Designing a nanobody against a CdiI immunity protein

The target is a CdiI immunity protein domain-containing protein from Enterobacterales, possibly a single domain of it: MKDINVFGLDSLIALYFGQNYDLFGSGESVEAQIDAWIADTPPALRHGLIGDIDQFTEESDNLEEDFENRYGAEFSTELWDTTPVDFLSLLKKKVTSSLS

The starting nanobody, numbered sequentially rather than by an antibody scheme, is: EVQLVESGGGLVQPGGSLRLSCAASGRTDDIIFKAWFRQAPGQEREFVAGIILIFGFTLYADSVRGRFTNSRDNSKNTLYLQMNSLRAEDTAVYYCAAADMKINRARGLIDFSFYWGQGTLVTVSS

Modelled complex:
Amino acid sequence: MKDINVFGLDSLIALYFGQNYDLFGSGESVEAQIDAWIADTPPALRHGLIGDIDQFTEESDNLEEDFENRYGAEFSTELWDTTPVDFLSLLKKKVTSSLS
Amino acid sequence: EVQLVESGGGLVQPGGSLRLSCAASGRTDDIIFKAWFRQAPGQEREFVAGIILIFGFTLYADSVRGRFTNSRDNSKNTLYLQMNSLRAEDTAVYYCAAADMKINRARGLIDFSFYWGQGTLVTVSS
């Protein structure tokens, strides 16, 4: 996982789910933050995010561990009432739907 | 490791204009986000204008769209906010913000930091 390029996913997590998440969305829920990101993000970069999620999932040997290792300093999925798997699934579903 | 210094605030009449500057110094190579936020007394800090740099264009809050213009001079590491047609409701302390992000190669994790300036006061009053 050390050298994969998933910049869209990294920046979404760091900005919309990090310490300053409430600057980017209401913070009401994971869904609210994803909706805020979609509203801020052009379609081409939304396609890029879907590709990033697929690459992260495909390259990962243990998705839960790899996600927590990469993002755990910025994003506690437990505090948001989710898991890495559920988060990535929901994110991909909502972003894909926004492009239909 | 990034310092942000705002300038250009002041007192202006409704309908007037001001230009704010935010000079960034320190380790600026990995900045992914630059923005202006503002906070009026008794209110939460709100986004005004900014850029996630891979987008290549500026996002604006609806309340300022068409009146404020965000721009940057990369050679000076400076973000500008041109504020036109100012209204009393634009009165606030304006903060510059930046975030950097890089991969920690030894650990395979993101290394993220968010920085604020100290703010510059804009007062729109007759």
């Amino acid at each position: 996982m050390k050298d994969i390029n998933v910049f869209g996913l990294d920046s979404l997590i760091a900005l919309y789910f990090g310490q300053n998440y409430d600057l980017f969305g209401s913070g009401e829920s994971v869904e609210a933050q994803i909706d805020a990101w979609i509203a801020d993000t052009p379609p081409a970069l939304r396609h890029g995010l879907i590709g990033d999620i697929d690459q992260f999932t495909e390259e990962s040997d243990n998705l839960e561990e790899d996600f927590e290792n990469r993002y755990g300093a910025e994003f506690s999925t437990e505090l948001w009432d989710t898991t890495p798997v559920d988060f990535l699934s929901l994110l991909k579903k909502k972003v894909t739907s926004s492009l239909s | 490791e990034v310092q942000l210094v705002e300038s250009g605030g002041g007192l202006v009449q409704p309908g007037g204009s001001l230009r704010l500057s935010c000079a960034a110094s320190g380790r600026t190579d990995d900045i992914i986000f630059k923005a202006w936020f503002r906070q009026a007394p008794g209110q939460e800090r709100e986004f005004v204008a900014g850029i996630i740099l891979i987008f290549g264009f500026t996002l604006y809050a609806d309340s300022v769209r068409g009146r404020f213009t965000n721009s940057r001079d990369n050679s000076k590491n400076t973000l500008y906010l041109q504020m036109n047609s100012l209204r009393a409701e634009d009165t606030a302390v304006y903060y510059c913000a930046a975030a950097d992000m890089k991969i920690n190669r030894a650990r395979g994790l993101i290394d993220f930091s968010f920085y604020w300036g100290q703010g510059t006061l804009v007062t729109v009053s007759s």

Every structure and every verdict on binding here comes from computation, not measurement.

1. The F112L variant, changed in CDR3, is predicted to bind about as well as the starting design, our first reference. Phenylalanine lies against target A14, L15 and E74. Leucine keeps A14 and E74, adding a backbone hydrogen bond to the latter, but loses L15. Elsewhere, a gain on target F24 is accompanied by losses at P42 and N69, and binder D111 approaches the like-charged E74. These shifts may cancel, and F112 stays.

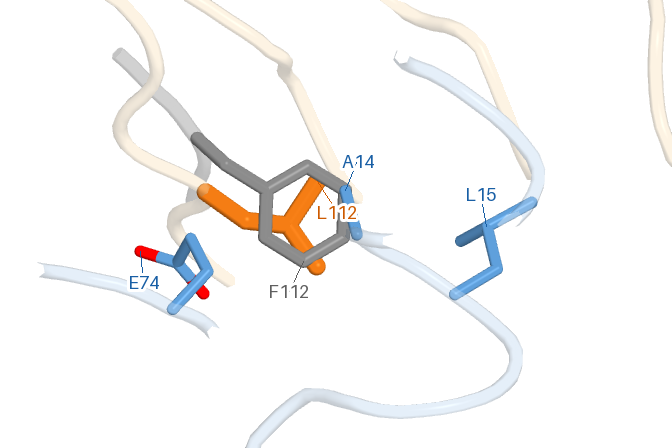
F112L beside target A14, L15 and E74, with the old side chain gray, the new one orange and target residues blue. Dashes in these pictures mark polar contacts in a single prediction; the text goes by what most predictions agree on, which may be fewer bonds.

2. For I54A, in CDR2, the predicted verdict is beneficial. Alanine still touches target F7, as isoleucine does. The neighboring binder F55 gains target S11, L12 and W37 while leaving T41, and binder I52 and F57 release L15 and P42, respectively. The smaller side chain plausibly lets the loop settle differently. This design becomes the reference.

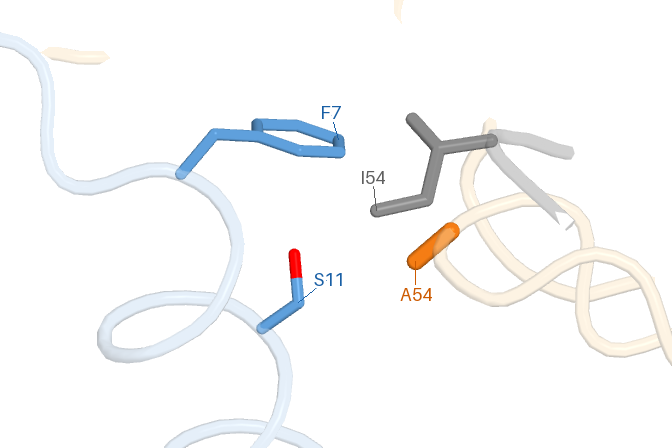
I54A with target F7 and S11.

3. Here F114G, in CDR3, sharply lowers predicted binding. Phenylalanine rests against target N20, whereas the glycine variant cannot be placed reliably on the target, so its contacts are unknown. Removing the ring probably costs both contact surface and loop rigidity. F114 is kept.

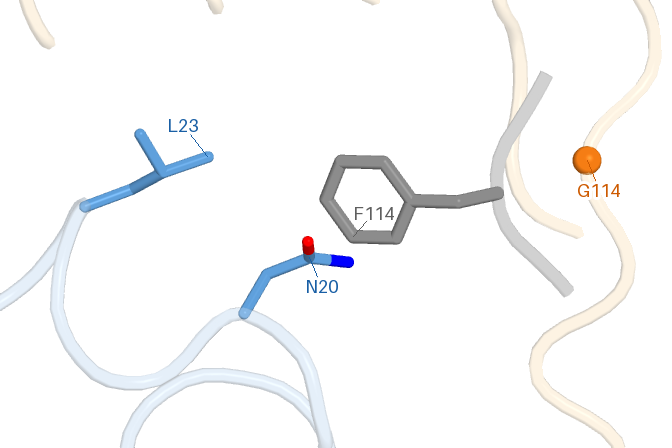
F114G with target N20 and L23.

4. In the L59N variant, changed in CDR2, modelled recognition of the target is poorer. Leucine only grazes target D40, while asparagine forms a hydrogen bond to it. Binder F57 picks up target P42, but binder I52 loses F24. A new hydrogen bond need not pay, perhaps because both partners must first give up water. The reference keeps L59.

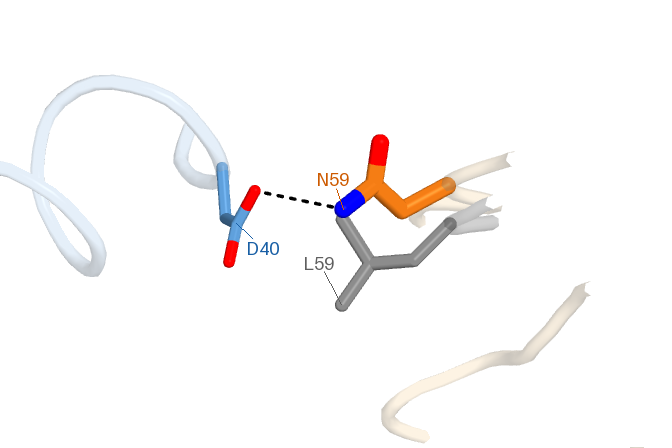
L59N with target D40.

5. The F55S variant, also in CDR2, is predicted to bind more tightly than the reference. Phenylalanine sits among target G8, S11, L12, W37 and L45, while serine just brushes D40, P42 and L45. Binder A54 leaves target F7, but binder I52 gains Y16 and L59 gains F24. Giving up the ring may let the rest of the loop fit these aromatic residues better. The change is carried forward.

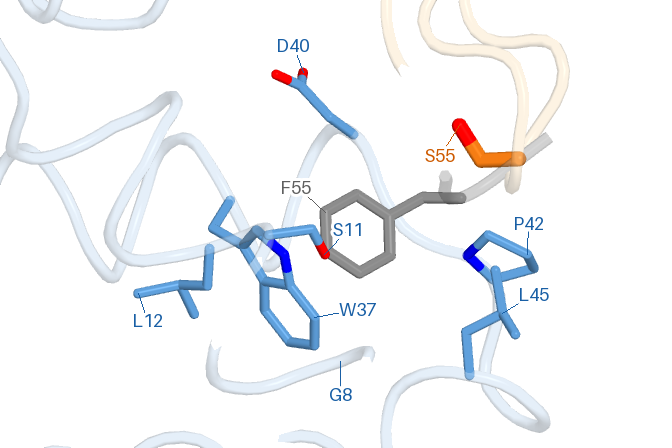
F55S with target G8, S11, L12, W37, D40, P42 and L45.

6. For S55L, at the same position, the computed verdict is strongly detrimental. Leucine turns serine's light contacts into firm packing against target L45, with binder F57 reaching P42 and L45, and A54 regaining F7. However, binder I52 loses target Y16 and F24, and framework F47 loses L23. Both phenylalanine and leucine trail serine, suggesting that a hydrophobic group here draws the loop toward L45 at the expense of better contacts. S55 stays.

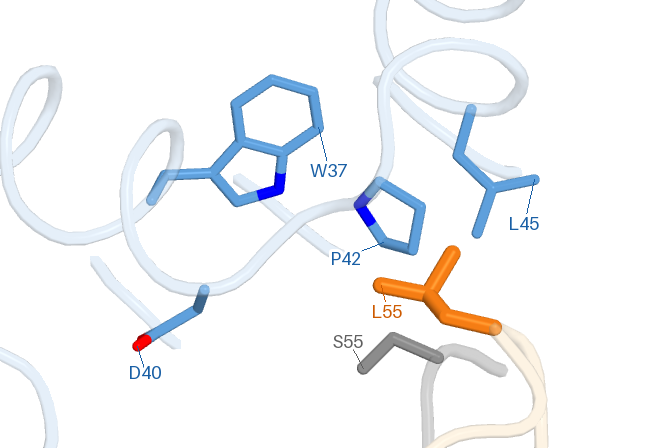
S55L with target W37, D40, P42 and L45.

7. Here M101H, in CDR3, greatly lowers expected binding. Methionine lies along target F7, D10 and S11, and histidine misses S11. Farther along the loop, binder L109 loses target R70 and I110 loses Y71. A rigid, polar ring seems a poor substitute for a flexible, nonpolar chain against this helix. We keep M101.

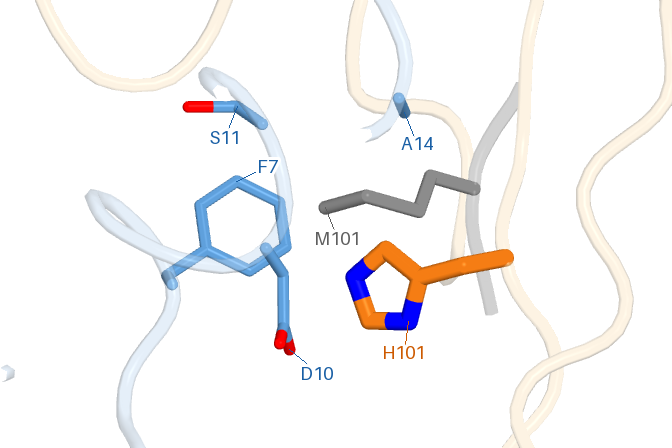
M101H with target F7, D10, S11 and A14.

8. In the R105P variant, changed in CDR3, predicted recognition is intact. Arginine makes a salt bridge with target D3, while proline only skims K2, and binder I52 gains target L15. The bridge appears dispensable, as charge pairs exposed to water often are. With no clear gain, the reference is unchanged.

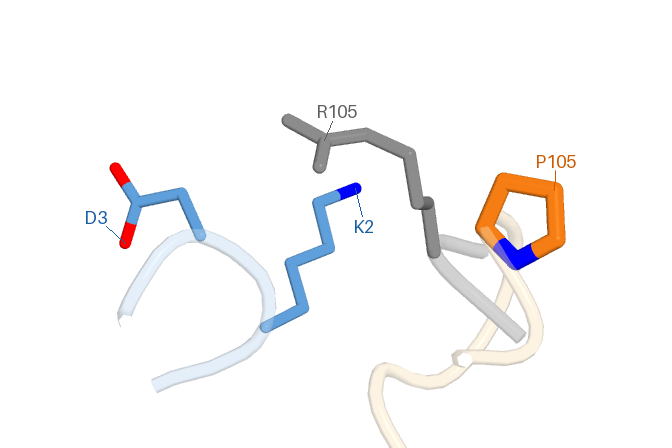
R105P with target K2 and D3.

9. The A106M variant, next along CDR3, is expected to bind about as well as the reference. Alanine has only a glancing contact with target K2, and the variant makes a backbone hydrogen bond to it. The longer side chain finds no new packing partner, which may be why little changes. A106 stays.

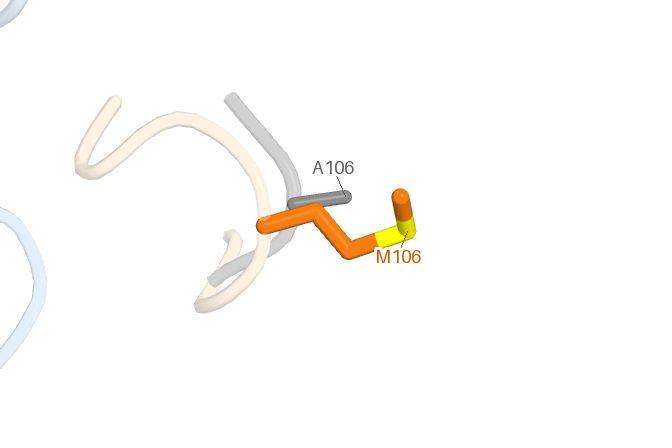
A106M, with no target residue near enough to be drawn.

10. For F114W, in CDR3, the predicted verdict is beneficial. Both rings lie against target N20, and no other contacts change, so the pairings alone do not explain the gain. Given the result with glycine, a reasonable inference is that a broader ring covers this site better or steadies the loop. The tryptophan design becomes the reference.

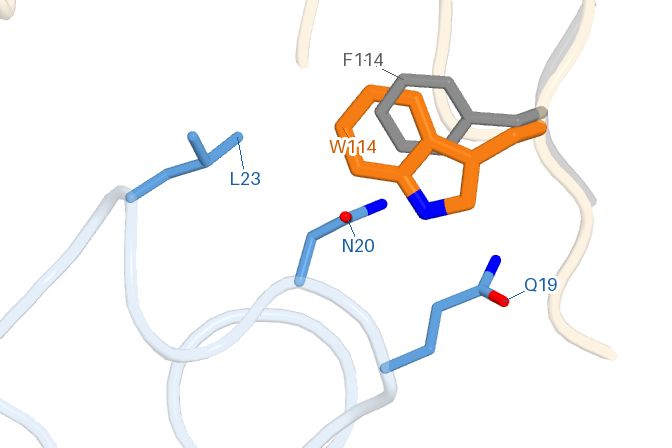
F114W with target Q19, N20 and L23.

11. Here F112W, in CDR3, lowers modelled binding. Tryptophan retains phenylalanine's contacts with target A14 and E74 but not L15. Binder I110 gains packing against target R70 and loses E74, while binder M101 loses S11 and R107 loses its backbone hydrogen bond to N69. Leucine also gives up L15 with no net predicted cost, so the likelier problem is bulk displacing the loop. F112 is retained.

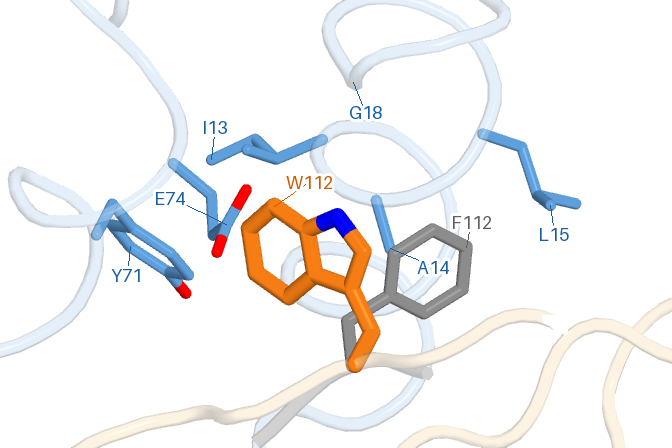
F112W with target I13, A14, L15, G18, Y71 and E74.

12. In the L109I variant, changed in CDR3, computed recognition holds steady. Leucine leans on target R70, and isoleucine leans on the adjacent N69 instead. The two similar side chains apparently trade one contact for a comparable one. The reference keeps L109.

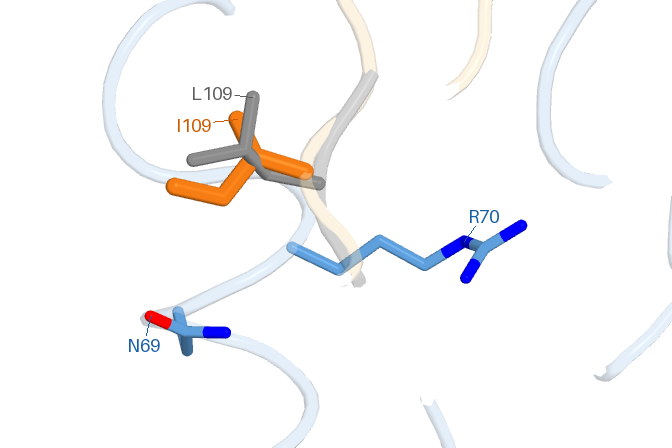
L109I with target N69 and R70.

13. The F57R variant, in CDR2, is predicted to bind much as the reference does. Arginine preserves phenylalanine's packing against target D40 and adds a salt bridge to it. The charges are complementary, but the cost of shedding water may offset their attraction. The change is not adopted.

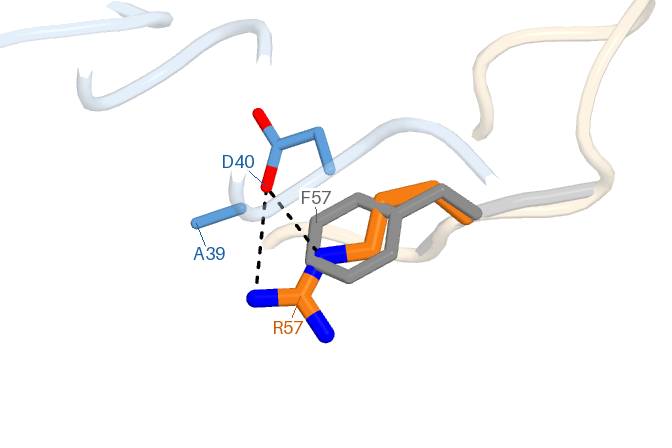
F57R with target A39 and D40.

14. For A99T, at the base of CDR3, the modelled verdict is detrimental. Alanine has no consistent target contact, and threonine makes only a faint one with L15. Binder I110 gains packing against target R70 but loses E74, and binder R107 loses its backbone hydrogen bond to N69. The resemblance to F112W suggests that a branched side chain here also nudges the loop out of place. A99 stays.

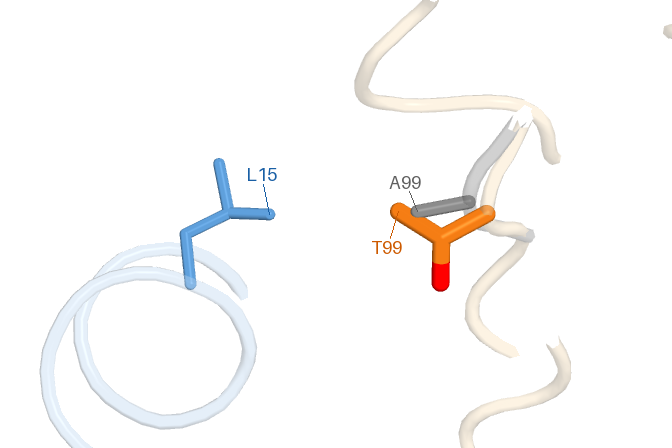
A99T with target L15.

15. Here F33I, in CDR1, steeply lowers predicted binding. Phenylalanine spans target L15 and F24, whereas isoleucine reaches only F24, and binder W114 loses target N20. The shorter, branched side chain probably fills this hydrophobic patch less well than a flat ring. The reference keeps F33.

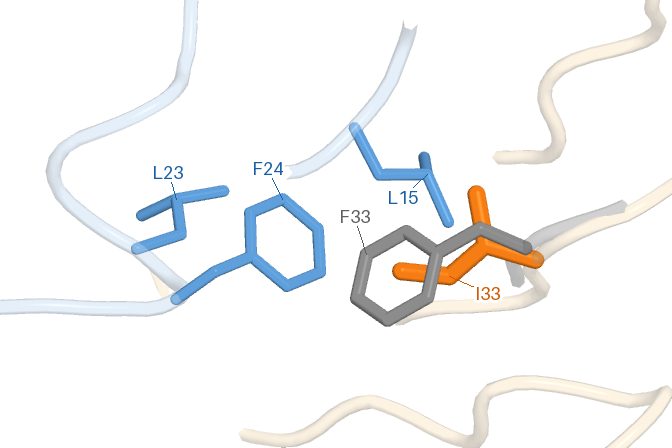
F33I with target L15, L23 and F24.

16. In the F33Y variant, predicted recognition is far poorer. Tyrosine touches target L15 and F24 just as phenylalanine does, so the contacts do not account for the drop. Its hydroxyl may be crowded or buried without a partner. Taken with isoleucine, this suggests that the site needs both the ring's shape and its nonpolar edge. F33 again stays.

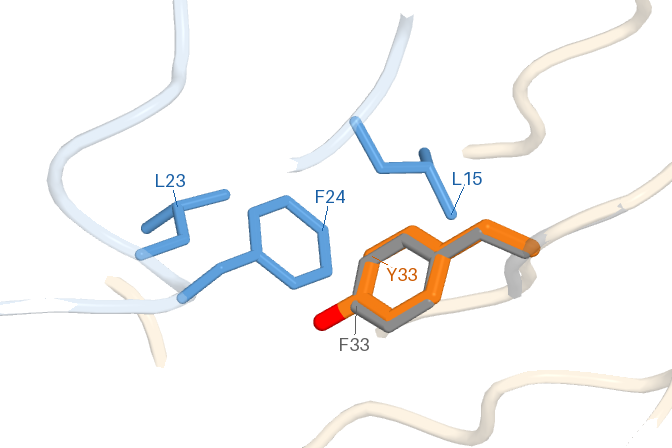
F33Y with target L15, L23 and F24.

17. The I32W variant, in CDR1, is expected to bind far more weakly than the reference. Isoleucine nestles against target F7, S11 and L15, but with tryptophan no dependable binding arrangement emerges. The large ring is presumably too big for this space. I32 is kept.

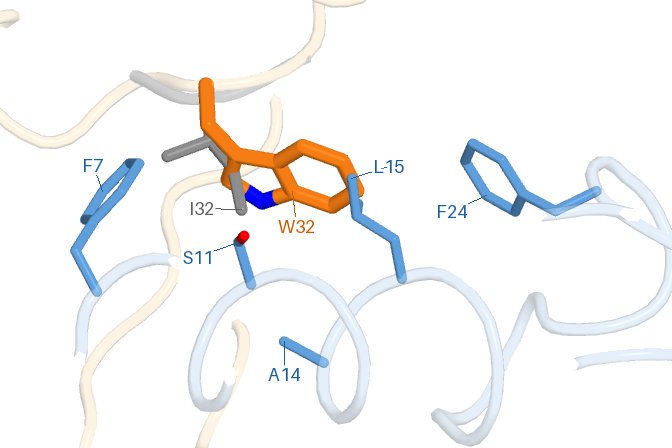
I32W laid onto the earlier design's pose, with target F7, S11, A14, L15 and F24.

The best design overall carries I54A, F55S and F114W. It has a confidently modelled interface and is predicted to bind far better than the start: EVQLVESGGGLVQPGGSLRLSCAASGRTDDIIFKAWFRQAPGQEREFVAGIILASGFTLYADSVRGRFTNSRDNSKNTLYLQMNSLRAEDTAVYYCAAADMKINRARGLIDFSWYWGQGTLVTVSS

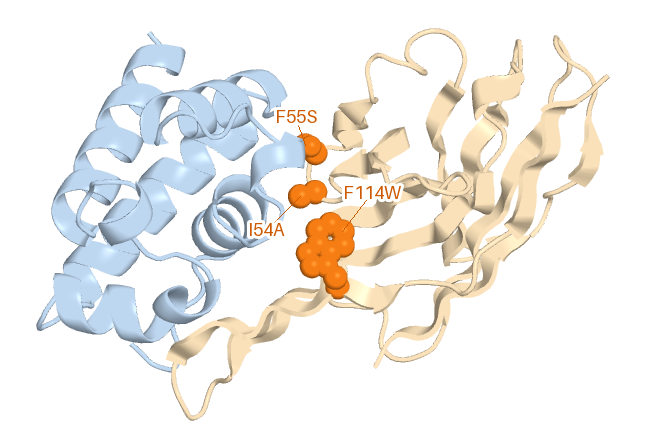
The final complex, with the target pale blue, the binder pale orange and side chains that differ from the start as orange spheres.

The predictions favor closely fitted nonpolar side chains over the target surface formed by F7, S11, A14, L15 and F24. On the binder, that means isoleucine at 32, phenylalanine at 33, methionine at 101, and phenylalanine or leucine at 112. A large aromatic ring suits 114, against target N20, with tryptophan the best of those tried. Binder I52 and L59 on target F24, framework F47 on L23, and I110 along D10, R70, Y71 and E74 also carry the interface, though of these only L59 is varied.

Small residues are favored at binder positions 54, 55 and 99, while 57, 105, 106 and 109 tolerate the substitutions tried. The predictions argue against tryptophan at 32 or 112, isoleucine or tyrosine at 33, histidine at 101, glycine at 114 and hydrophobic bulk at 55. Adding a hydrogen bond or salt bridge to target D40 brings no predicted gain, so shape and fit appear to matter more here than extra polar links.